# Reading the interface between a minibinder and an eL8 family protein

The target was a ribosomal protein eL8/eL30/eS12/Gadd45 domain-containing protein: MSNDKGLQDAHIKIGTKQTMKAVESGLAAEVYVAEDCDQRLISKVVSECDKNGVHINYVPTMIELGEACGIEVGAAMVAVLKS

The starting design was this 94-residue minibinder: QRAERQREFMLRFIRREYGVRDPAVEREIAELVDDLGELMRRNPEDAAKLFNLFDMGPEGARERMERFGLSKEIQREFERIYDRIEAIARAAQQ

Predicted complex (target, then binder):
């Protein structure tokens, strides 16, 4: 249901800053991270998700994650918001 | 559809960052957002990097741009467009 291929219909935030904000604020139900994005950014979001108890899903590439979100470009990370 | 959805996410980001509500201001910003989209389409190998820099905000992008490995020409184009978006959005807050 909340796989990367179905993200177009979900309430999502796309991008590093918006994802981190959603996790820090308790608004994120789960996060998707592309494994081929900047490793420092991955480390930051993993740490924040661990602190806030937010589940992380990994996607092999930014292109695949962008496609799942229905945008033209790759995405580094995405937050799925609590309903 | 994908281009339109991407454009909507970019505009929503600007609205949230600067509190832009005026439709005329939003239309002007939308043209500049379209210019960023075209920059990404012209440079597909850098498109995800440019989108990532955009979603960090202007200050975040300036702090990190050098480590993303973009050519100086692409950096100048991105900065020109994004600085203009910021200027318009801030002026509308007054």
């Amino acid at each position: 249901m909340s796989n990367d291929k179905g993200l177009q219909d979900a309430h999502i935030k796309i991008g590093t800053k918006q994802t981190m904000k959603a996790v820090e604020s308790g608004l994120a139900a789960e996060v998707y991270v592309a494994e081929d994005c900047d490793q420092r950014l991955i480390s930051k979001v993993v740490s924040e998700c661990d602190k806030n108890g937010v589940h992380i899903n990994y996607v092999p590439t930014m292109i695949e994650l962008g496609e799942a979100c229905g945008i033209e470009v790759g995405a580094a990370m995405v937050a799925v918001l609590k309903s | 559809q994908r281009a339109e959805r991407q454009r909507e996410f970019m505009l929503r980001f600007i609205r949230r960052e600067y509190g832009v509500r005026d439709p005329a201001v939003e239309r002007e910003i939308a043209e500049l957002v379209d210019d960023l989209g075209e920059l990404m389409r012209r440079n597909p190998e850098d498109a995800a990097k440019l989108f990532n820099l955009f979603d960090m905000g202007p200050e975040g992008a300036r702090e990190r741009m050098e480590r993303f490995g973009l050519s100086k020409e692409i950096q100048r184009e991105f900065e020109r467009i994004y600085d203009r978006i910021e200027a318009i959005a801030r002026a509308a807050q007054q």

The site ran from a target strand carrying Ile12, Lys13 and Ile14 to the loop spanning Gly70 to Ala76. Around it stood charged target residues, including Lys17, Lys21, Asp38 and Arg40. Binder helices 1 and 3 covered the strand and loop, helix 2 reached the loop's Glu72 and Val73, and helix 4 faced Asp38 and its neighbours.

Every structure and binding effect here was predicted by computer, and none was measured in a laboratory. Each step altered the best design so far, which I will call the incumbent.

## The charged rim and helix 3

We begin with F13N+E17V. The binder's Phe13 rested against target Gln18, while its Glu17 formed salt bridges with target Lys17 and Lys21. The verdict on predicted binding was that it worsened, and the start remained the incumbent. The variant could not be placed reliably on the target. Losing either the aromatic surface or the charge pairing might explain that, but this step could not separate them.

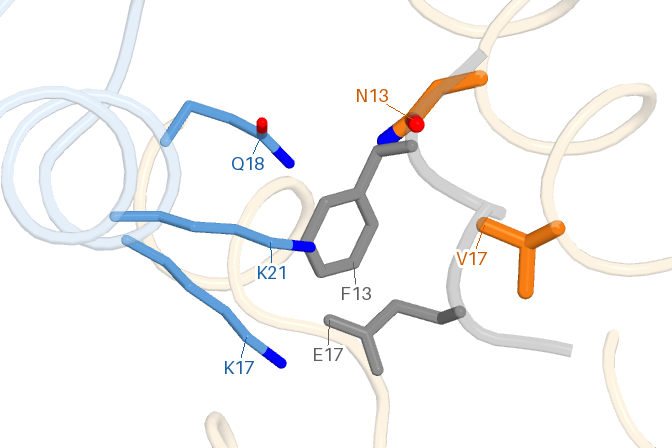
F13N+E17V is shown near target Lys17, Gln18 and Lys21, with old side chains gray, new ones orange and target residues blue. Throughout, dashed lines are the polar contacts of just the one model drawn; a bond that most other predictions lack is treated as absent in the text.

Step 2 was D55F, in helix 3. Binder Asp55 lay against target Gly15 and hydrogen-bonded to the backbone of Thr16. As for this change, the binder ended up with weaker predicted binding, so the aspartate stayed. No dependable bound arrangement emerged. A phenyl ring cannot make that hydrogen bond, which this version of the binder may have needed.

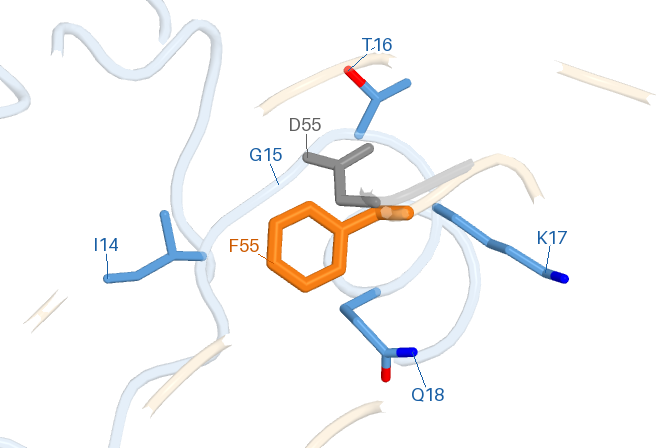
D55F is laid onto the earlier design's pose, beside target Ile14, Gly15 and Thr16.

Step 3, R64E, reversed a charge in helix 4, where binder Arg64 sat close to the similarly positive target Lys44. Introduced into this binder, it was a predicted improvement, and the variant became the incumbent. Glu64 formed a salt bridge with target Arg40, though it also came near the negative Asp38. Presumably the new attraction and the relief from Lys44 outweighed that repulsion.

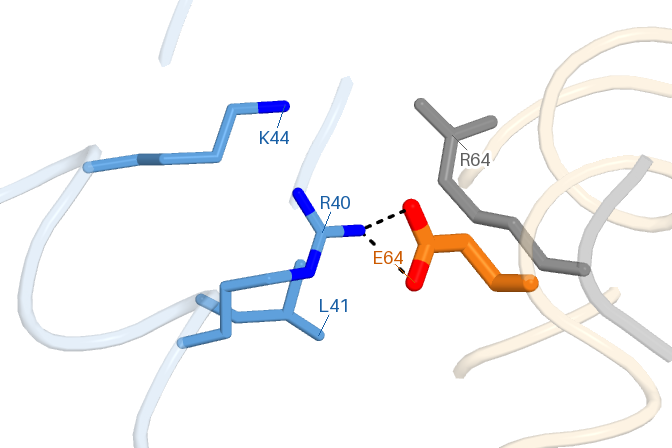
R64E appears with target Arg40, Leu41 and Lys44.

Step 4 brought A48Y, where the binder's small Ala48 nestled against target Met62 and Gly74. When it was assessed, the computed verdict was a loss, and alanine was retained. The binder's placement became uncertain. My inference is that a space suited to a methyl group could not easily take a tyrosine ring.

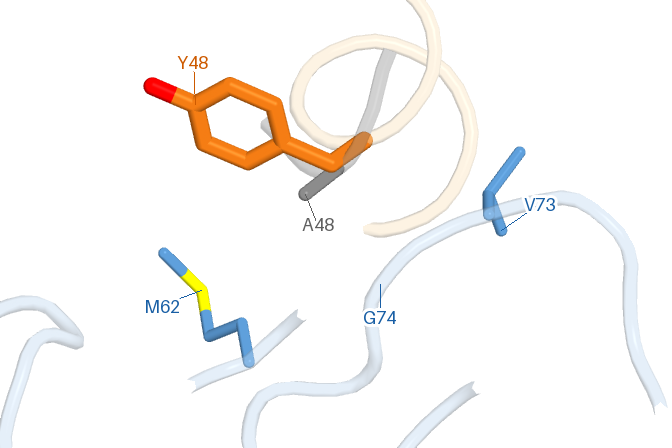
A48Y is shown beside target Met62, Val73 and Gly74.

## The strand and the loop around Ile71

Step 5 was R5L. Binder Arg5 leaned on target Gln8, Cys69 and Gly70, and hydrogen-bonded to the backbones of the first two. Relative to the incumbent, the change was predicted to be severely detrimental, and it was dropped. There was no trustworthy model of the complex. Leucine lacks arginine's reach and side-chain hydrogen-bond donors, so it probably could not hold those backbone groups.

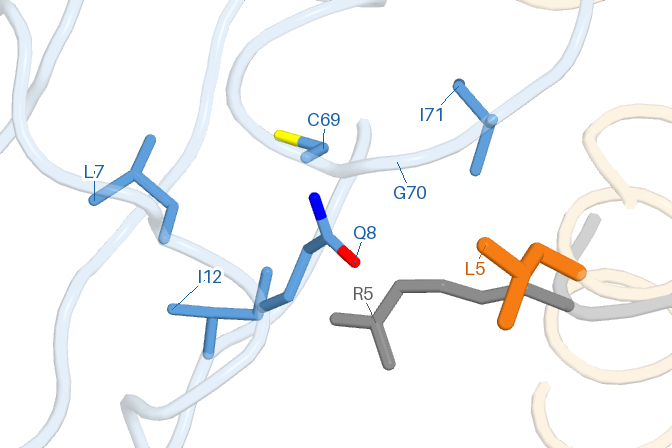
R5L is superimposed on the earlier design's pose, near target Gln8, Cys69 and Gly70.

Step 6, R12E, changed a helix 1 arginine that had no lasting contact with the target. It went down as a predicted improvement on the incumbent and was carried forward. Glu12 had no consistent partner either, but the interface shifted. Binder Phe13, Arg67 and Phe68 gained contact with target Lys17, Arg40 and Asp38, respectively, while binder Ala3, Arg5 and Met40 lost their packing against Glu72, Cys69 and Val73. These exchanges gave no clear explanation. Because charges act at a distance, an acid may simply have suited the neighbourhood of target Lys13.

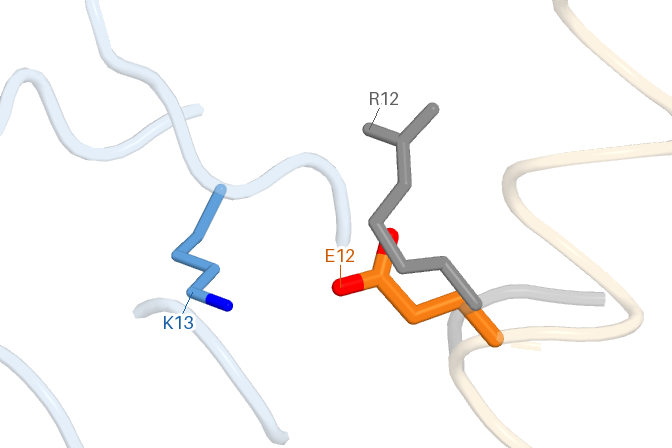
R12E is drawn with target Lys13.

Step 7 made the change F51Q. The binder's Phe51 sat among target Ile14, Ile71 and Val73, spanning strand and loop. Here the verdict was that predicted binding worsened greatly, so phenylalanine stayed. The variant found no convincing position on the target. A flexible polar amide was probably a poor substitute for a ring amid these hydrophobic side chains.

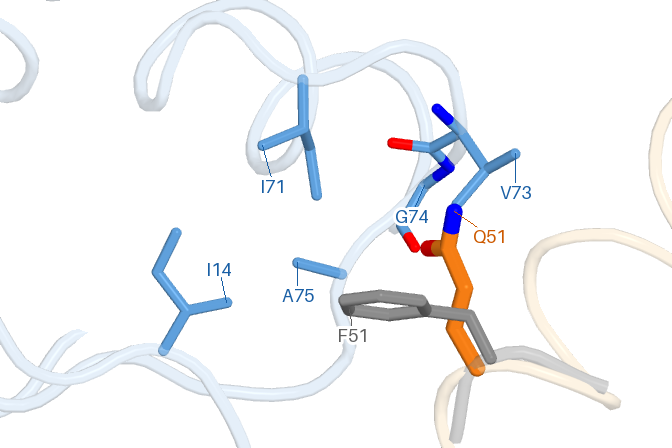
F51Q is laid onto the earlier design's pose, among target Ile14, Ile71 and Val73.

Step 8, E12Y, replaced the binder's new glutamate, which still lacked a regular partner. With this change, the binder ended up far worse in modelled binding, and Glu12 was kept. Yet Tyr12 both touched and hydrogen-bonded to target Lys13. Elsewhere, binder Arg5 regained target Cys69, and binder Phe68 left Asp38. The added contacts did not explain the decline, which fitted the idea that negative charge mattered more here than direct touch.

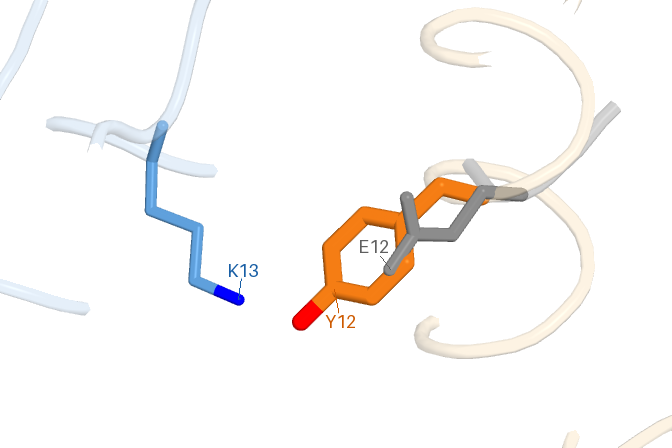
E12Y appears next to target Lys13.

Step 9 was R41E, in helix 2, where binder Arg41 lay along target Glu72 and formed a salt bridge with it. In this binder, the change was a major setback for predicted binding and went no further. Glu41 now faced another acid, and binder Phe68 lost contact with target Asp38. Turning an attraction into a repulsion was the likely cost.

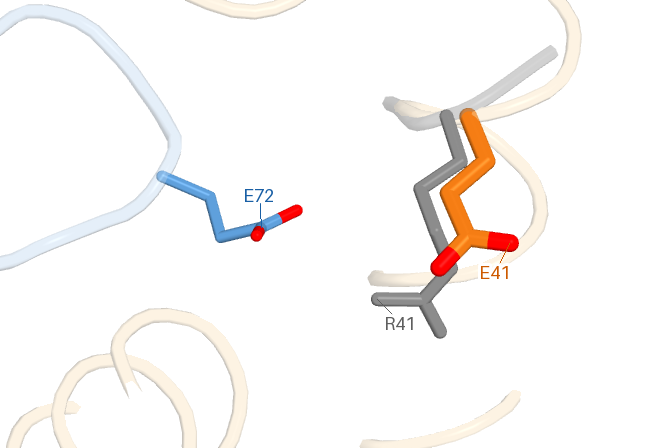
R41E is shown with target Glu72.

## The surface around Ile14

Step 10 tried D55F again, now in a binder carrying Glu12 and Glu64. Its Asp55 touched target Gly15, hydrogen-bonded to the backbone and side chain of Thr16, and shared a backbone hydrogen bond with Lys17. The computed verdict this time was a gain, making a new incumbent.

Phe55 lay against target Ile14 and Gly15, plausibly extending the hydrophobic contact. Binder Arg5 and Asn52 gained hydrogen bonds to the backbones of target Gln8 and Gly74, respectively. Target Glu72 regained binder Ala3 but lost its packing with Gln6 and Arg41, along with the Arg41 salt bridge. Notice that the same change had lost in step 2. Perhaps the two intervening charge reversals steadied the complex enough for the ring to pay off.

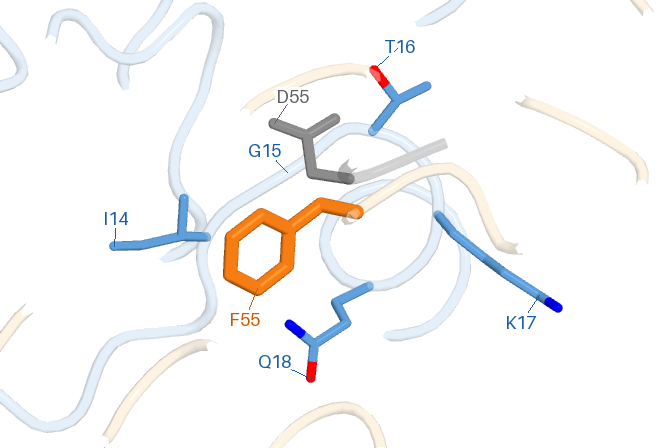
D55F is drawn against the target stretch from Ile14 to Gln18.

Step 11 was N52W. The binder's Asn52 hydrogen-bonded to the target backbone at Gly74 and Ala76. Compared with the incumbent, the variant was expected to bind much more poorly, and it was set aside. Its bound position was unresolved. Tryptophan was probably too bulky for this spot and unable to reproduce the small amide's bonds.

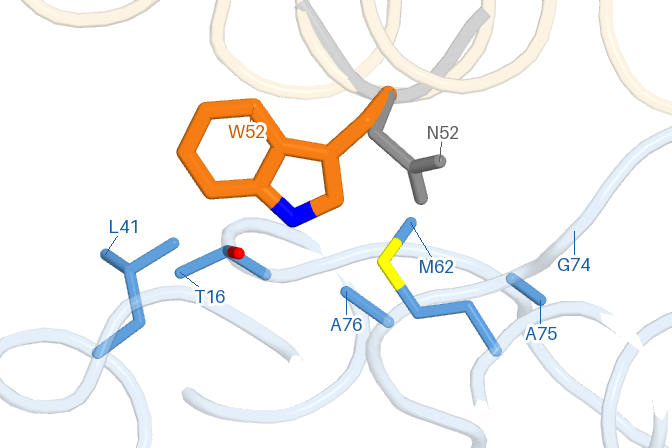
N52W is overlaid on the earlier design's pose, near target Gly74, Ala75 and Ala76.

Step 12, F9G, removed a binder ring that pressed against target Ile12, Ile14 and Ile71. This entry was a steep predicted regression from the incumbent, which kept Phe9. No reliable complex emerged. Glycine presumably left those isoleucines uncovered, and its flexibility may also have loosened helix 1.

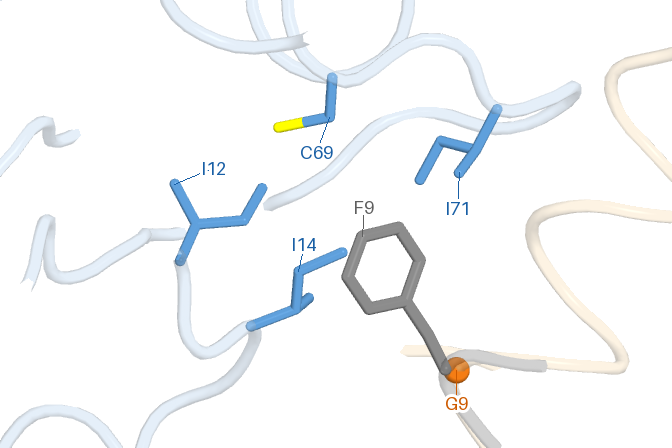
F9G is laid onto the earlier design's pose, facing target Ile12, Ile14 and Ile71.

## The tip of helix 1 and the flanks of the site

Step 13 combined Q6K+M56L. Binder Gln6 contacted target Ile71 and Val73 and hydrogen-bonded to the backbone of Glu72 and Val73, while binder Met56 only grazed Thr16, Lys17 and Leu41. The verdict on predicted binding was a sharp worsening, and neither change was kept.

Lys6 touched target Glu72 and Val73 and formed a salt bridge with the former, but the backbone bonds were gone. Leu56 settled against target Thr16 and Leu41, and a few neighbouring contacts shifted. I suspect the lost hydrogen bonds, although neither change was tested alone.

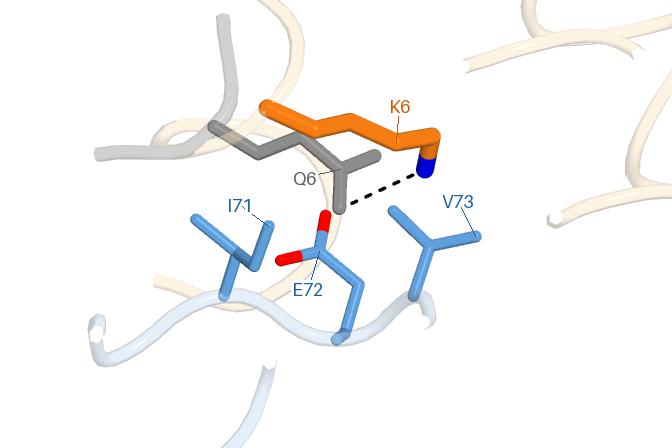
Q6K is shown alongside target Ile71, Glu72 and Val73.

Step 14 was R2Y. The binder's Arg2 rested on target Gly70 and Ile71 and hydrogen-bonded to the Ile71 backbone. As for this variant, it ended up binding less well in the prediction, so the incumbent stood. Tyr2 covered the same residues plus Glu72, and binder Asn52 gained packing against target Ala76. The extra surface may not have repaid the lost hydrogen bond and positive charge.

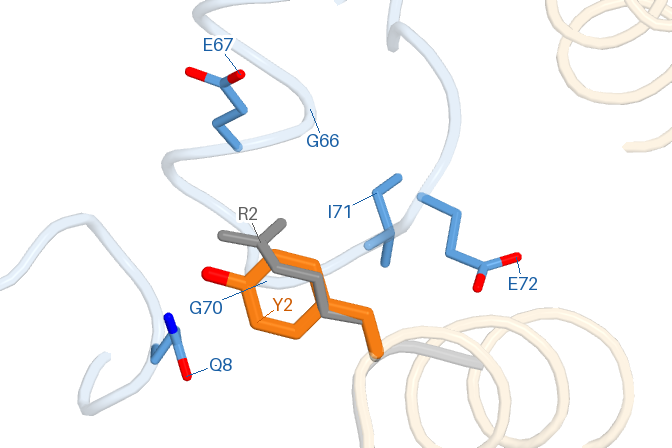
R2Y appears near target Gly70, Ile71 and Glu72.

Step 15 paired R2P+E64Y. Binder Arg2 still held target Gly70 and Ile71, and binder Glu64 bridged to Arg40 while sitting near Asp38. Introduced together, the changes improved predicted binding, and both were adopted.

Pro2 met target Ile71 and Glu72 without the backbone hydrogen bond, and Tyr64 spread across target Asp38, Arg40 and Leu41. Binder Asn52 and Phe68 also gained packing against Ala76 and Asp38, respectively. Proline is often tolerated at the start of a helix, and tyrosine may have added surface while avoiding either charge repulsion. Neither could be given the credit alone.

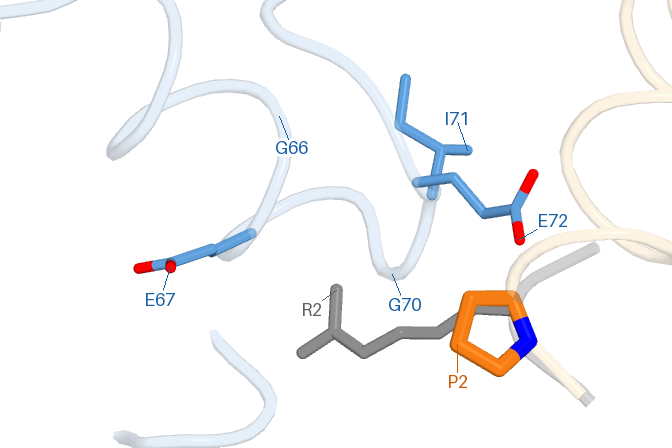
R2P is drawn beside target Gly70, Ile71 and Glu72.

Step 16 was F55E. Binder Phe55 covered target Ile14 and Gly15 and shared a backbone hydrogen bond with Lys17. Once assessed, the change came out as a predicted loss, and phenylalanine remained. Glu55 kept Gly15 and bonded to the Thr16 backbone, but no longer reached Ile14. Among other shifts, binder Arg41 recovered its salt bridge, while Asn52 lost its hold on target Gly74 and Ala75. In this background, hydrophobic cover seemed worth more than the polar contacts.

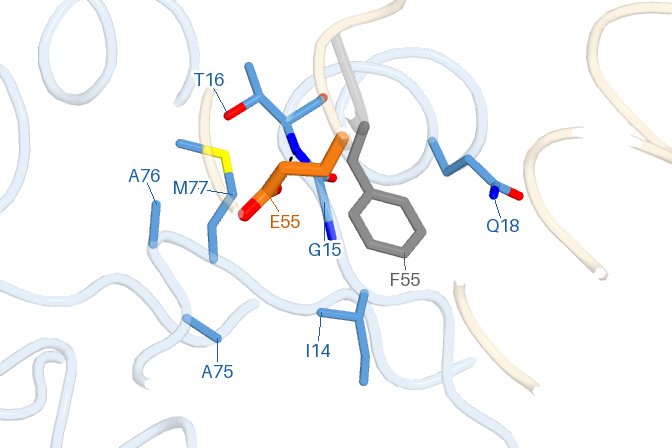
F55E is shown with target Ile14, Gly15, Thr16 and Ala75.

## The whole interface

The best design came from step 15. It differed from the start by R2P+R12E+D55F+R64Y and was predicted to bind far better, with a confidently modelled interface.

Its sequence was: QPAERQREFMLEFIRREYGVRDPAVEREIAELVDDLGELMRRNPEDAAKLFNLFFMGPEGAREYMERFGLSKEIQREFERIYDRIEAIARAAQQ

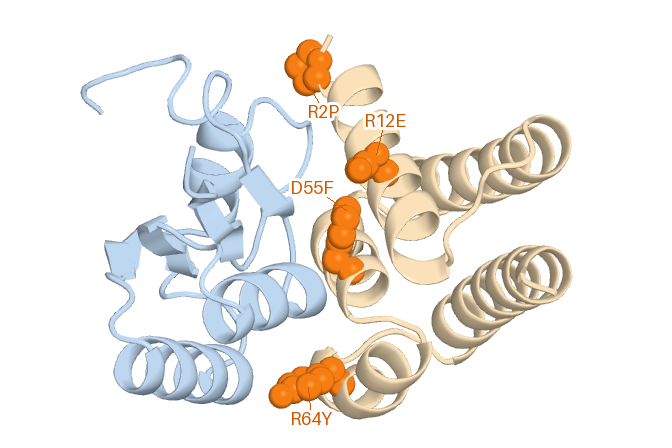
The final complex has the target in pale blue and the binder in pale orange, with side chains that differ from the start as orange spheres.

So what did this target want from a binder? At the centre, the predictions favored large hydrophobic side chains, Phe9 and Phe51, over target Ile12, Ile14, Ile71 and Val73. Phe55 extended that patch, but helped only after the charge changes. Around the centre they favored polar side chains that bonded to the target backbone: Arg5, Asn52 and, on less direct evidence, Gln6. Binder position 48 did better when small, and Phe13 and Glu17 were worth keeping as a pair.

At the rim, the predictions favored an acid at binder position 12, which paired with target Lys13 in the final model. At position 64 they preferred glutamate to arginine, with tyrosine supported only in company with Pro2. They disfavored an acid at position 41 facing target Glu72, bulky rings at positions 48 and 52, and any stripping of the central phenylalanines.